# Design review: a minibinder for a T9SS type A sorting domain-containing protein

The target is a T9SS type A sorting domain-containing protein from Flavobacteriaceae.

Target sequence: MKTLFLIFFLLATCHTAVSQSNDPNRDIETKSVFKCHPNPVENDLFIVGTHKIKSVEFIDVLGKRAAIYLFNKSIIKLDVSYLKSGIYLLQVIDENNKVETKKLVVK

Starting binder sequence: SEEKLQEDLLLEAVERILERAGVGEEDDKAVRVLAQTSKQLKRYRKTDDPEVKREAVRDLRNYLKEELAGLEEAVEEIIEEFEKVIAQ

The predicted pose of the binder on its target:
């Protein structure tokens, strides 16, 4: 008797799981937080957020914060020529607290 | 400075034109167009040579025509905003 109830519940949960694959809100939710250009960068880095950007953080290969900037806008131009040449993690947080990290090469 | 404000307003206008044309932040085209617009504005302002000034406008238009192929109205709107800024 208990084993029949377990099998029935497993079958019921399988049916409900199939119905959510085409939610149009998923396309909106899978949008990136930002794009940046150029990469590699020498001087001016352009950062464009899908929404307003709250912070832009540069993290070096040692995991140390090389720089952090606070904003309240979606289009950012930053001069990064003062950063040592190398690989950085560019971490961006938007107004909805979504976080994205991309590899940035500073020349 | 006044030049930095003019550039900021230009890039905001260009971003709105791109958004209306369906070129959003998910598309690397938008950020590349903003970067190229900024590059050619800098080139235009750095020189007194009218030929180099004409080349900056021509090179931006040619870039936009290729990058935004099929979006000719957006190309012309971006050039109009650029020309407003350089006329100041």
């Amino acid at each position: 008797m208990k084993t029949l109830f377990l099998i029935f519940f497993l079958l019921a949960t399988c049916h409900t799981a199939v119905s959510q694959s085409n939610d149009p809100n998923r396309d909106i939710e899978t949008k990136s937080v930002f794009k940046c250009h150029p990469n590699p960068v020498e001087n001016d880095l352009f950062i464009v957020g899908t929404h307003k950007i709250k912070s832009v953080e540069f993290i070096d290969v040692l995991g140390k914060r090389a720089a952090i900037y606070l904003f309240n806008k979606s289009i950012i131009k930053l001069d990064v020529s003062y950063l040592k040449s190398g690989i950085y993690l560019l971490q961006v947080i938007d107004e909805n607290n979504k976080v994205e990290t991309k590899k940035l090469v500073v020349k | 400075s006044e030049e930095k404000l003019q550039e900021d307003l230009l890039l905001e206008a260009v971003e709105r034109i791109l958004e209306r044309a369906g070129v959003g932040e998910e598309d690397d085209k938008a950020v590349r167009v903003l970067a190229q617009t900024s590059k050619q504005l800098k080139r235009y302002r750095k020189t007194d040579d009218p030929e180099v000034k004409r080349e900056a406008v021509r090179d931006l238009r040619n870039y936009l025509k290729e990058e935004l192929a099929g979006l000719e109205e957006a190309v012309e709107e971006i050039i109009e905003e650029f020309e407003k800024v350089i006329a100041q």

All structures and binding effects described here are computed rather than measured.

## 1. E12I

E12I is predicted to make the binder bind the target far worse. In the parent, here the starting design, Glu12 on helix 1 only grazes target Ile75. Isoleucine might seem a better partner for that hydrophobic side chain, but the variant cannot be placed reliably on the target. So light an original contact does not explain so large a loss.

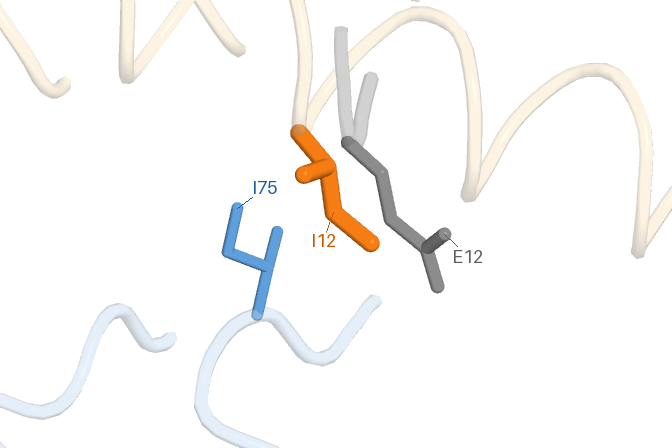
E12I beside target Ile75, with the old side chain in gray, the new one in orange and the target's residues in blue. The close-ups each come from a single predicted structure, whose polar contacts are dashed; the discussion ignores those that don't recur across predictions.

## 2. A35M

The computed effect of A35M is unfavorable for binding. Ala35, on helix 2, rests against target His37 and Phe46, whereas the methionine design has no dependable bound model. The likely reason is space: alanine lets the helix lie close to both rings, and a longer side chain may hold it away.

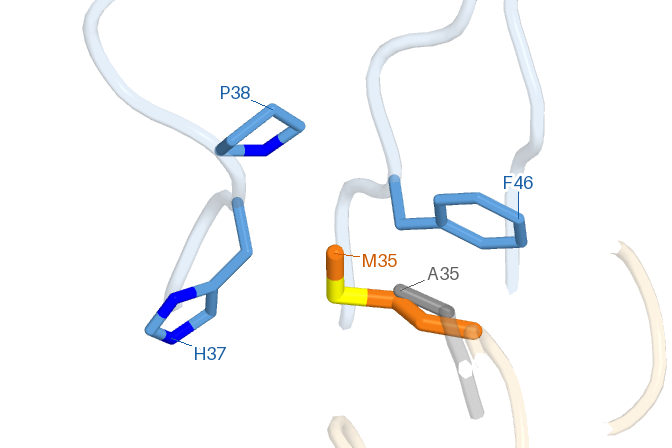
A35M with target His37, Pro38 and Phe46.

## 3. D28W

The D28W variant is expected to lose a great deal of affinity. Asp28, on helix 2, lightly touches target Lys35, and with tryptophan the binder's placement becomes uncertain. Replacing a small acid with a bulky ring probably removes a useful attraction to the lysine and may also crowd it.

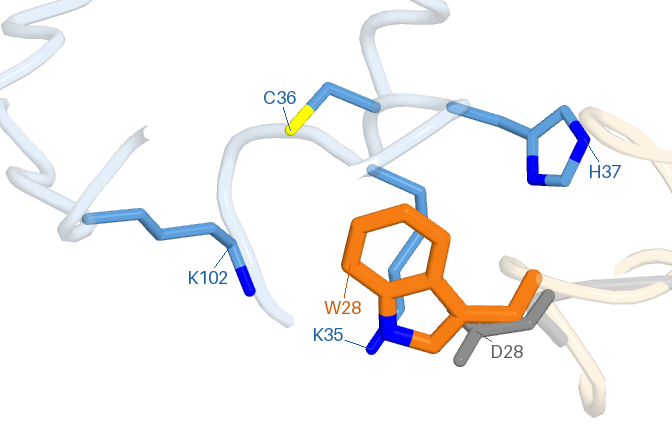
D28W laid onto the parent's pose, with target Lys35, Cys36, His37 and Lys102.

## 4. E26I

E26I is predicted to weaken binding. Glu26, in the loop before helix 2, brushes target Asp27, Lys31 and Lys35. The variant yields no trustworthy complex, so the cause is uncertain, but a hydrophobic side chain seems ill suited to these charged neighbors.

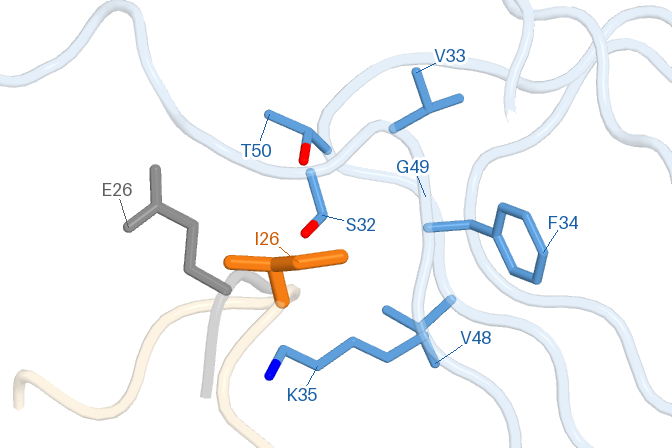
E26I with target Ser32 through Lys35 and Val48 through Thr50.

## 5. A30M

A30M makes the binder bind better in the model, and this design becomes the parent. Ala30, on helix 2, has no consistent contact with the target, while the longer methionine just reaches target Val48. Binder Asp28 also gains a salt bridge to target Lys35. The benefit may come from both the small hydrophobic contact and a better seating of this end of the helix.

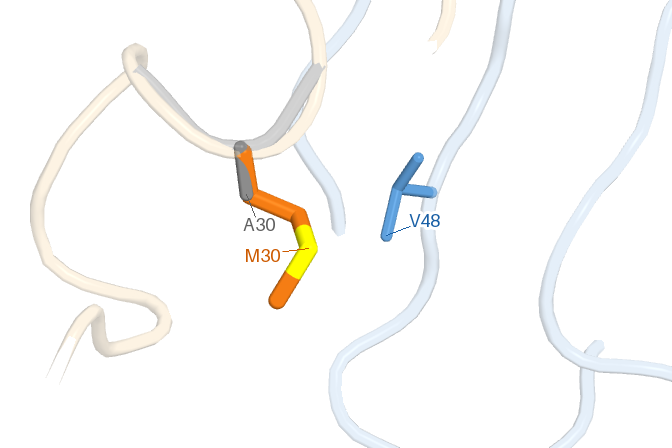
A30M beside target Val48.

## 6. E12W

E12W is computed to be strongly unfavorable for binding. The parent's Glu12 again makes only glancing contact with target Ile75, and the variant finds no convincing bound arrangement. Since isoleucine and tryptophan both fare badly, the glutamate's charge or polarity may matter in a way the contacts do not show.

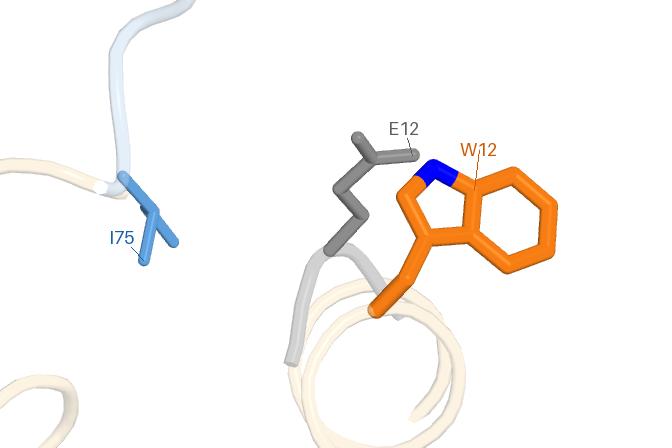
E12W beside target Ile75.

## 7. K42D

The K42D variant is expected to gain substantial affinity, and it becomes the parent, retaining A30M. Lys42, on helix 2, has no stable partner on the target, but aspartate forms a salt bridge with target Lys77. Reversing the charge plausibly turns a repulsion from that lysine into an attraction. Asp42 also lies near the similarly charged target Asp44, a cost that the new pairing apparently outweighs.

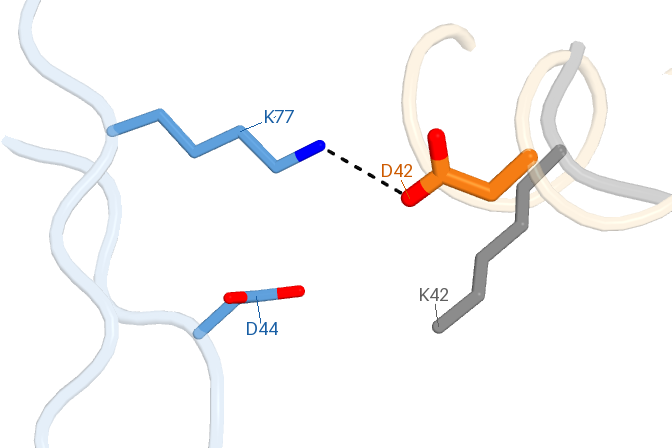
K42D with target Asp44 and Lys77.

## 8. E26R

The calculation has E26R weakening binding sharply. In this parent, Glu26 lies against target Lys31 and hydrogen bonds to both the backbone and side chain of target Ser32. Arginine keeps the Lys31 contact but trades the Ser32 bonds for one to the backbone of target Thr30. That exchange, along with a positive charge beside a lysine, probably accounts for the loss.

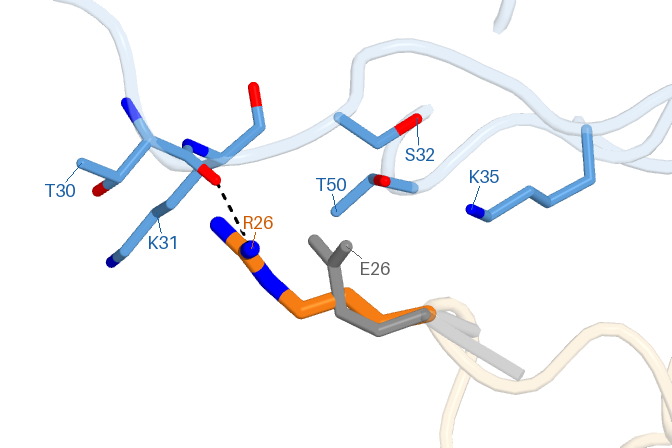
E26R with target Thr30, Lys31, Ser32, Lys35 and Thr50.

## 9. E26W

With E26W, the binder is predicted to bind far worse. Tryptophan still leans on target Lys31, but the hydrogen bonds to target Ser32 disappear. Aliphatic, basic and aromatic replacements all lose to Glu26, which suggests that this position needs a carboxylate to accept hydrogen bonds and complement the nearby target lysines.

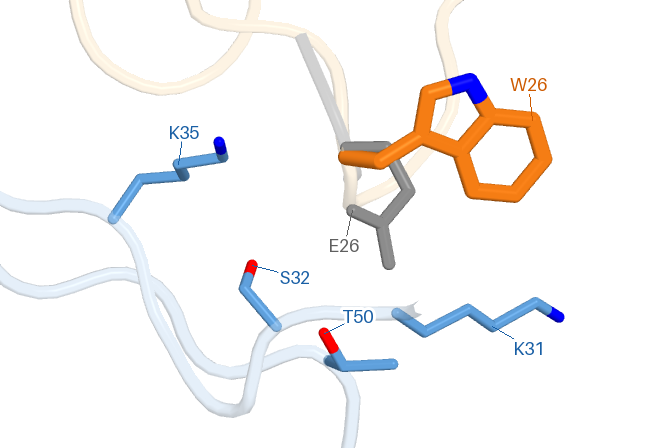
E26W with target Lys31, Ser32, Lys35 and Thr50.

## 10. E25P

The modelled effect of E25P is strongly favorable for binding, and it joins A30M and K42D in the parent. Both glutamate and proline at this loop position sit against target Thr50, so the contact changes lie elsewhere. Binder Met30 now packs properly against target Val48, while binder Asp8 loses a salt bridge to target Lys73. Proline restricts the backbone and may hold the loop in a shape that seats helix 2 better.

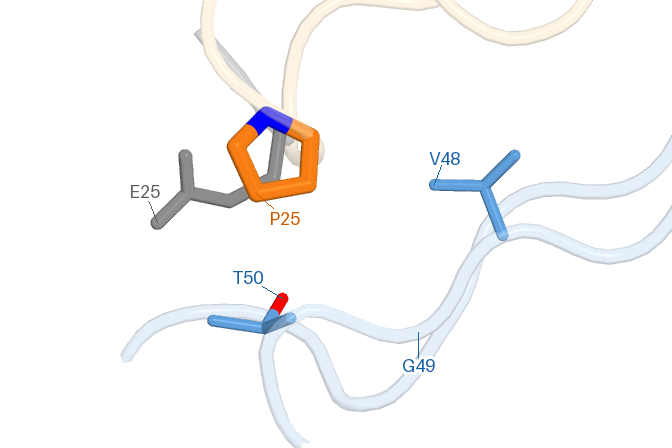
E25P with target Val48, Gly49 and Thr50.

## 11. E15V

The E15V variant is expected to keep roughly the parent's affinity and is not carried forward. Glu15, on helix 1, contacts target Ile75, as does valine, but binder Leu34 loses its own contact with Ile75. Any advantage of a more hydrophobic residue may be cancelled by that loss.

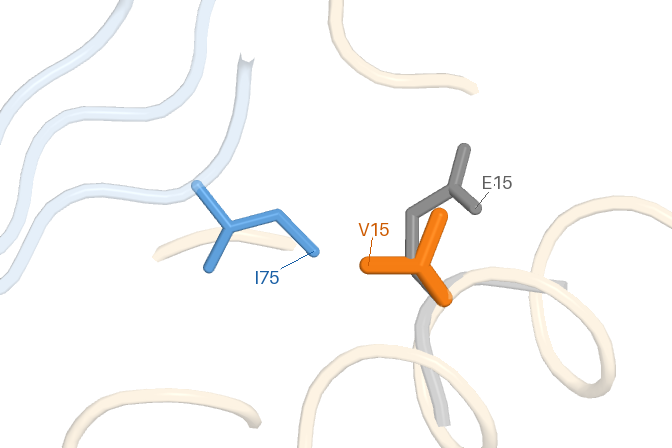
E15V beside target Ile75.

## 12. E73K

E73K is predicted to leave binding essentially unchanged, so the parent stands. Binder position 73 is on helix 4, where neither glutamate nor lysine engages the target consistently. Unlike the charge reversal at position 42, this one finds no partner, which probably explains its neutrality.

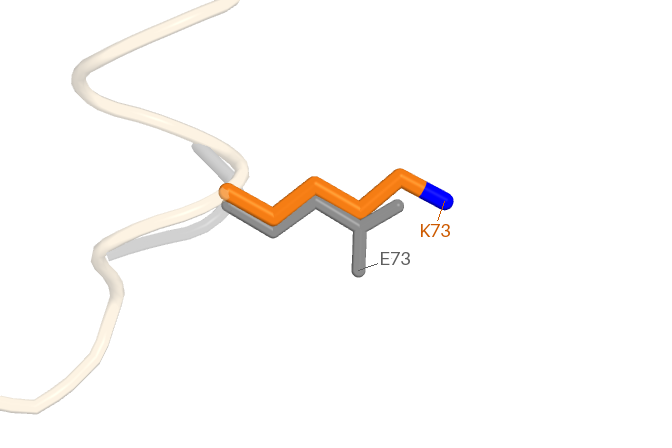
E73K, with no target residue near enough to be drawn.

## 13. K4Q

With K4Q, the modelled binder binds much as before, and the substitution is not kept. Lys4, on helix 1, sits close to target Lys73. Glutamine removes that pairing of positive charges and makes no lasting contact of its own. The repulsion therefore seems to cost little, perhaps because both lysines are flexible.

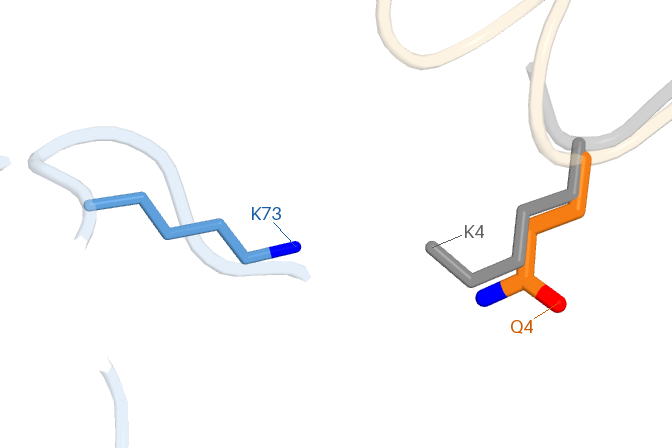
K4Q near target Lys73.

## 14. V23I

V23I is computed to be about neutral for binding, and the parent keeps valine. Neither side chain at this loop position makes a persistent contact with the target, so the extra carbon presumably has nothing to add to the interface.

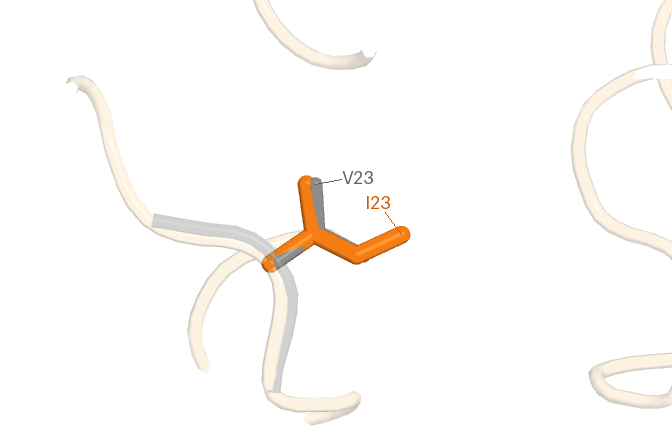
V23I, with no target residue close enough to show.

## 15. P25I

The P25I variant is expected to lose affinity. Pro25 contacts target Thr50, and isoleucine extends this to target Val48 and Gly49, while binder Glu7 gains packing against target Lys77. However, binder Met30 loses its packing against Val48. That packing accompanies proline but neither glutamate nor isoleucine, which suggests that loop shape matters more here than the reach of the side chain.

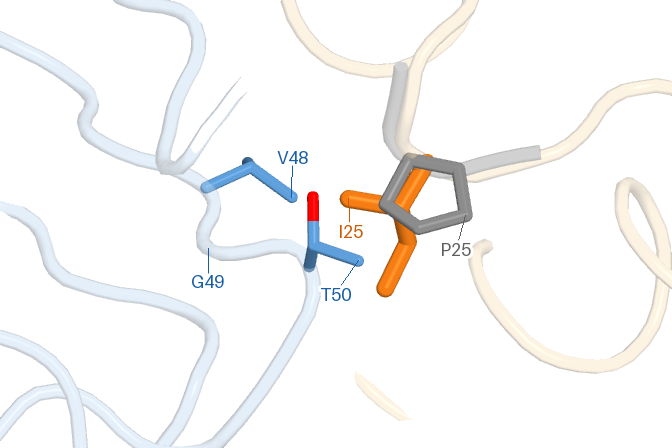
P25I with target Val48, Gly49 and Thr50.

## 16. A35P

A35P is predicted to weaken binding severely. Proline keeps alanine's contact with target Phe46, but binder Met30 comes away from target Val48, and binder Val31 from target Cys36 and Phe46. A salt bridge from binder Asp8 to target Lys73 and a backbone hydrogen bond between binder Glu26 and target Lys35 do not compensate. Proline cannot donate a helical hydrogen bond, so it probably distorts helix 2, even though it suits the loop at position 25.

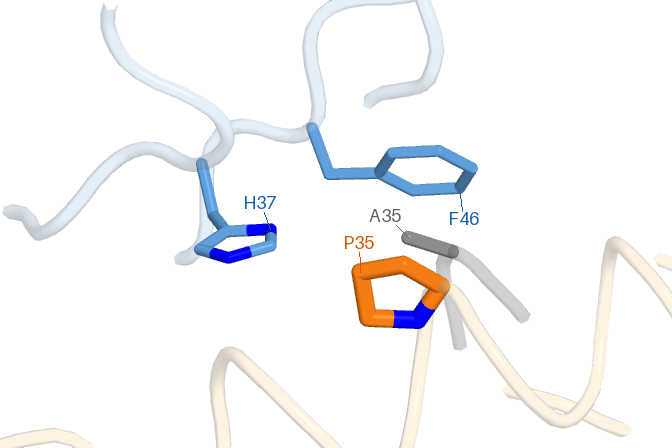
A35P with target His37 and Phe46.

## 17. L11G

L11G makes the binder bind worse in the prediction. Leu11, on helix 1, is packed against target Ile75, which glycine scarcely reaches. The lost hydrophobic contact is the likely cause, and glycine's flexibility may also loosen the helix.

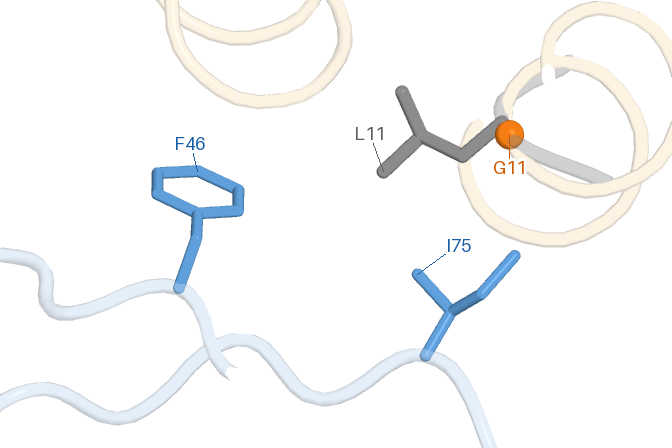
L11G with target Phe46 and Ile75.

## Overall assessment

The best design is E25P/A30M/K42D, which is predicted to bind far better than the start and has a confidently modelled interface.

Its sequence: SEEKLQEDLLLEAVERILERAGVGPEDDKMVRVLAQTSKQLDRYRKTDDPEVKREAVRDLRNYLKEELAGLEEAVEEIIEEFEKVIAQ

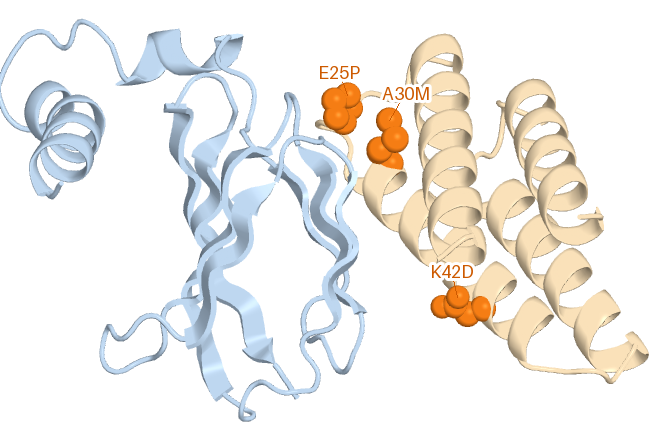
The whole final complex, with the target in pale blue, the binder in pale orange and the E25P/A30M/K42D side chains as orange spheres.

The predictions favor a binder that lays helix 2 closely along the target's strands. Binder Val31 is central, touching target Lys35, Cys36, His37, Phe46 and Val48, with binder Arg32 also against His37. Binder Ala35 and Ser38 meet target Phe46, and position 35 appears to need a small side chain that suits a helix. Hydrophobic residues complete the packing: binder Met30 on target Val48, and binder Leu11 and Leu34 on target Ile75.

Around this core, the predictions favor acids facing the target's lysines. Binder Glu7 and Asp42 pair with target Lys77, which also hydrogen bonds to binder Ser38, and binder Asp28 pairs with target Lys35. In the binder's loop, the preferred residues are proline at 25, against target Thr50, and glutamate at 26.

The models argue against large hydrophobic residues in place of binder Glu12, Glu26 or Asp28, as well as arginine at 26, isoleucine for Pro25, methionine or proline at 35, and glycine at 11. The substitutions tried at binder positions 4, 15, 23 and 73 make little predicted difference.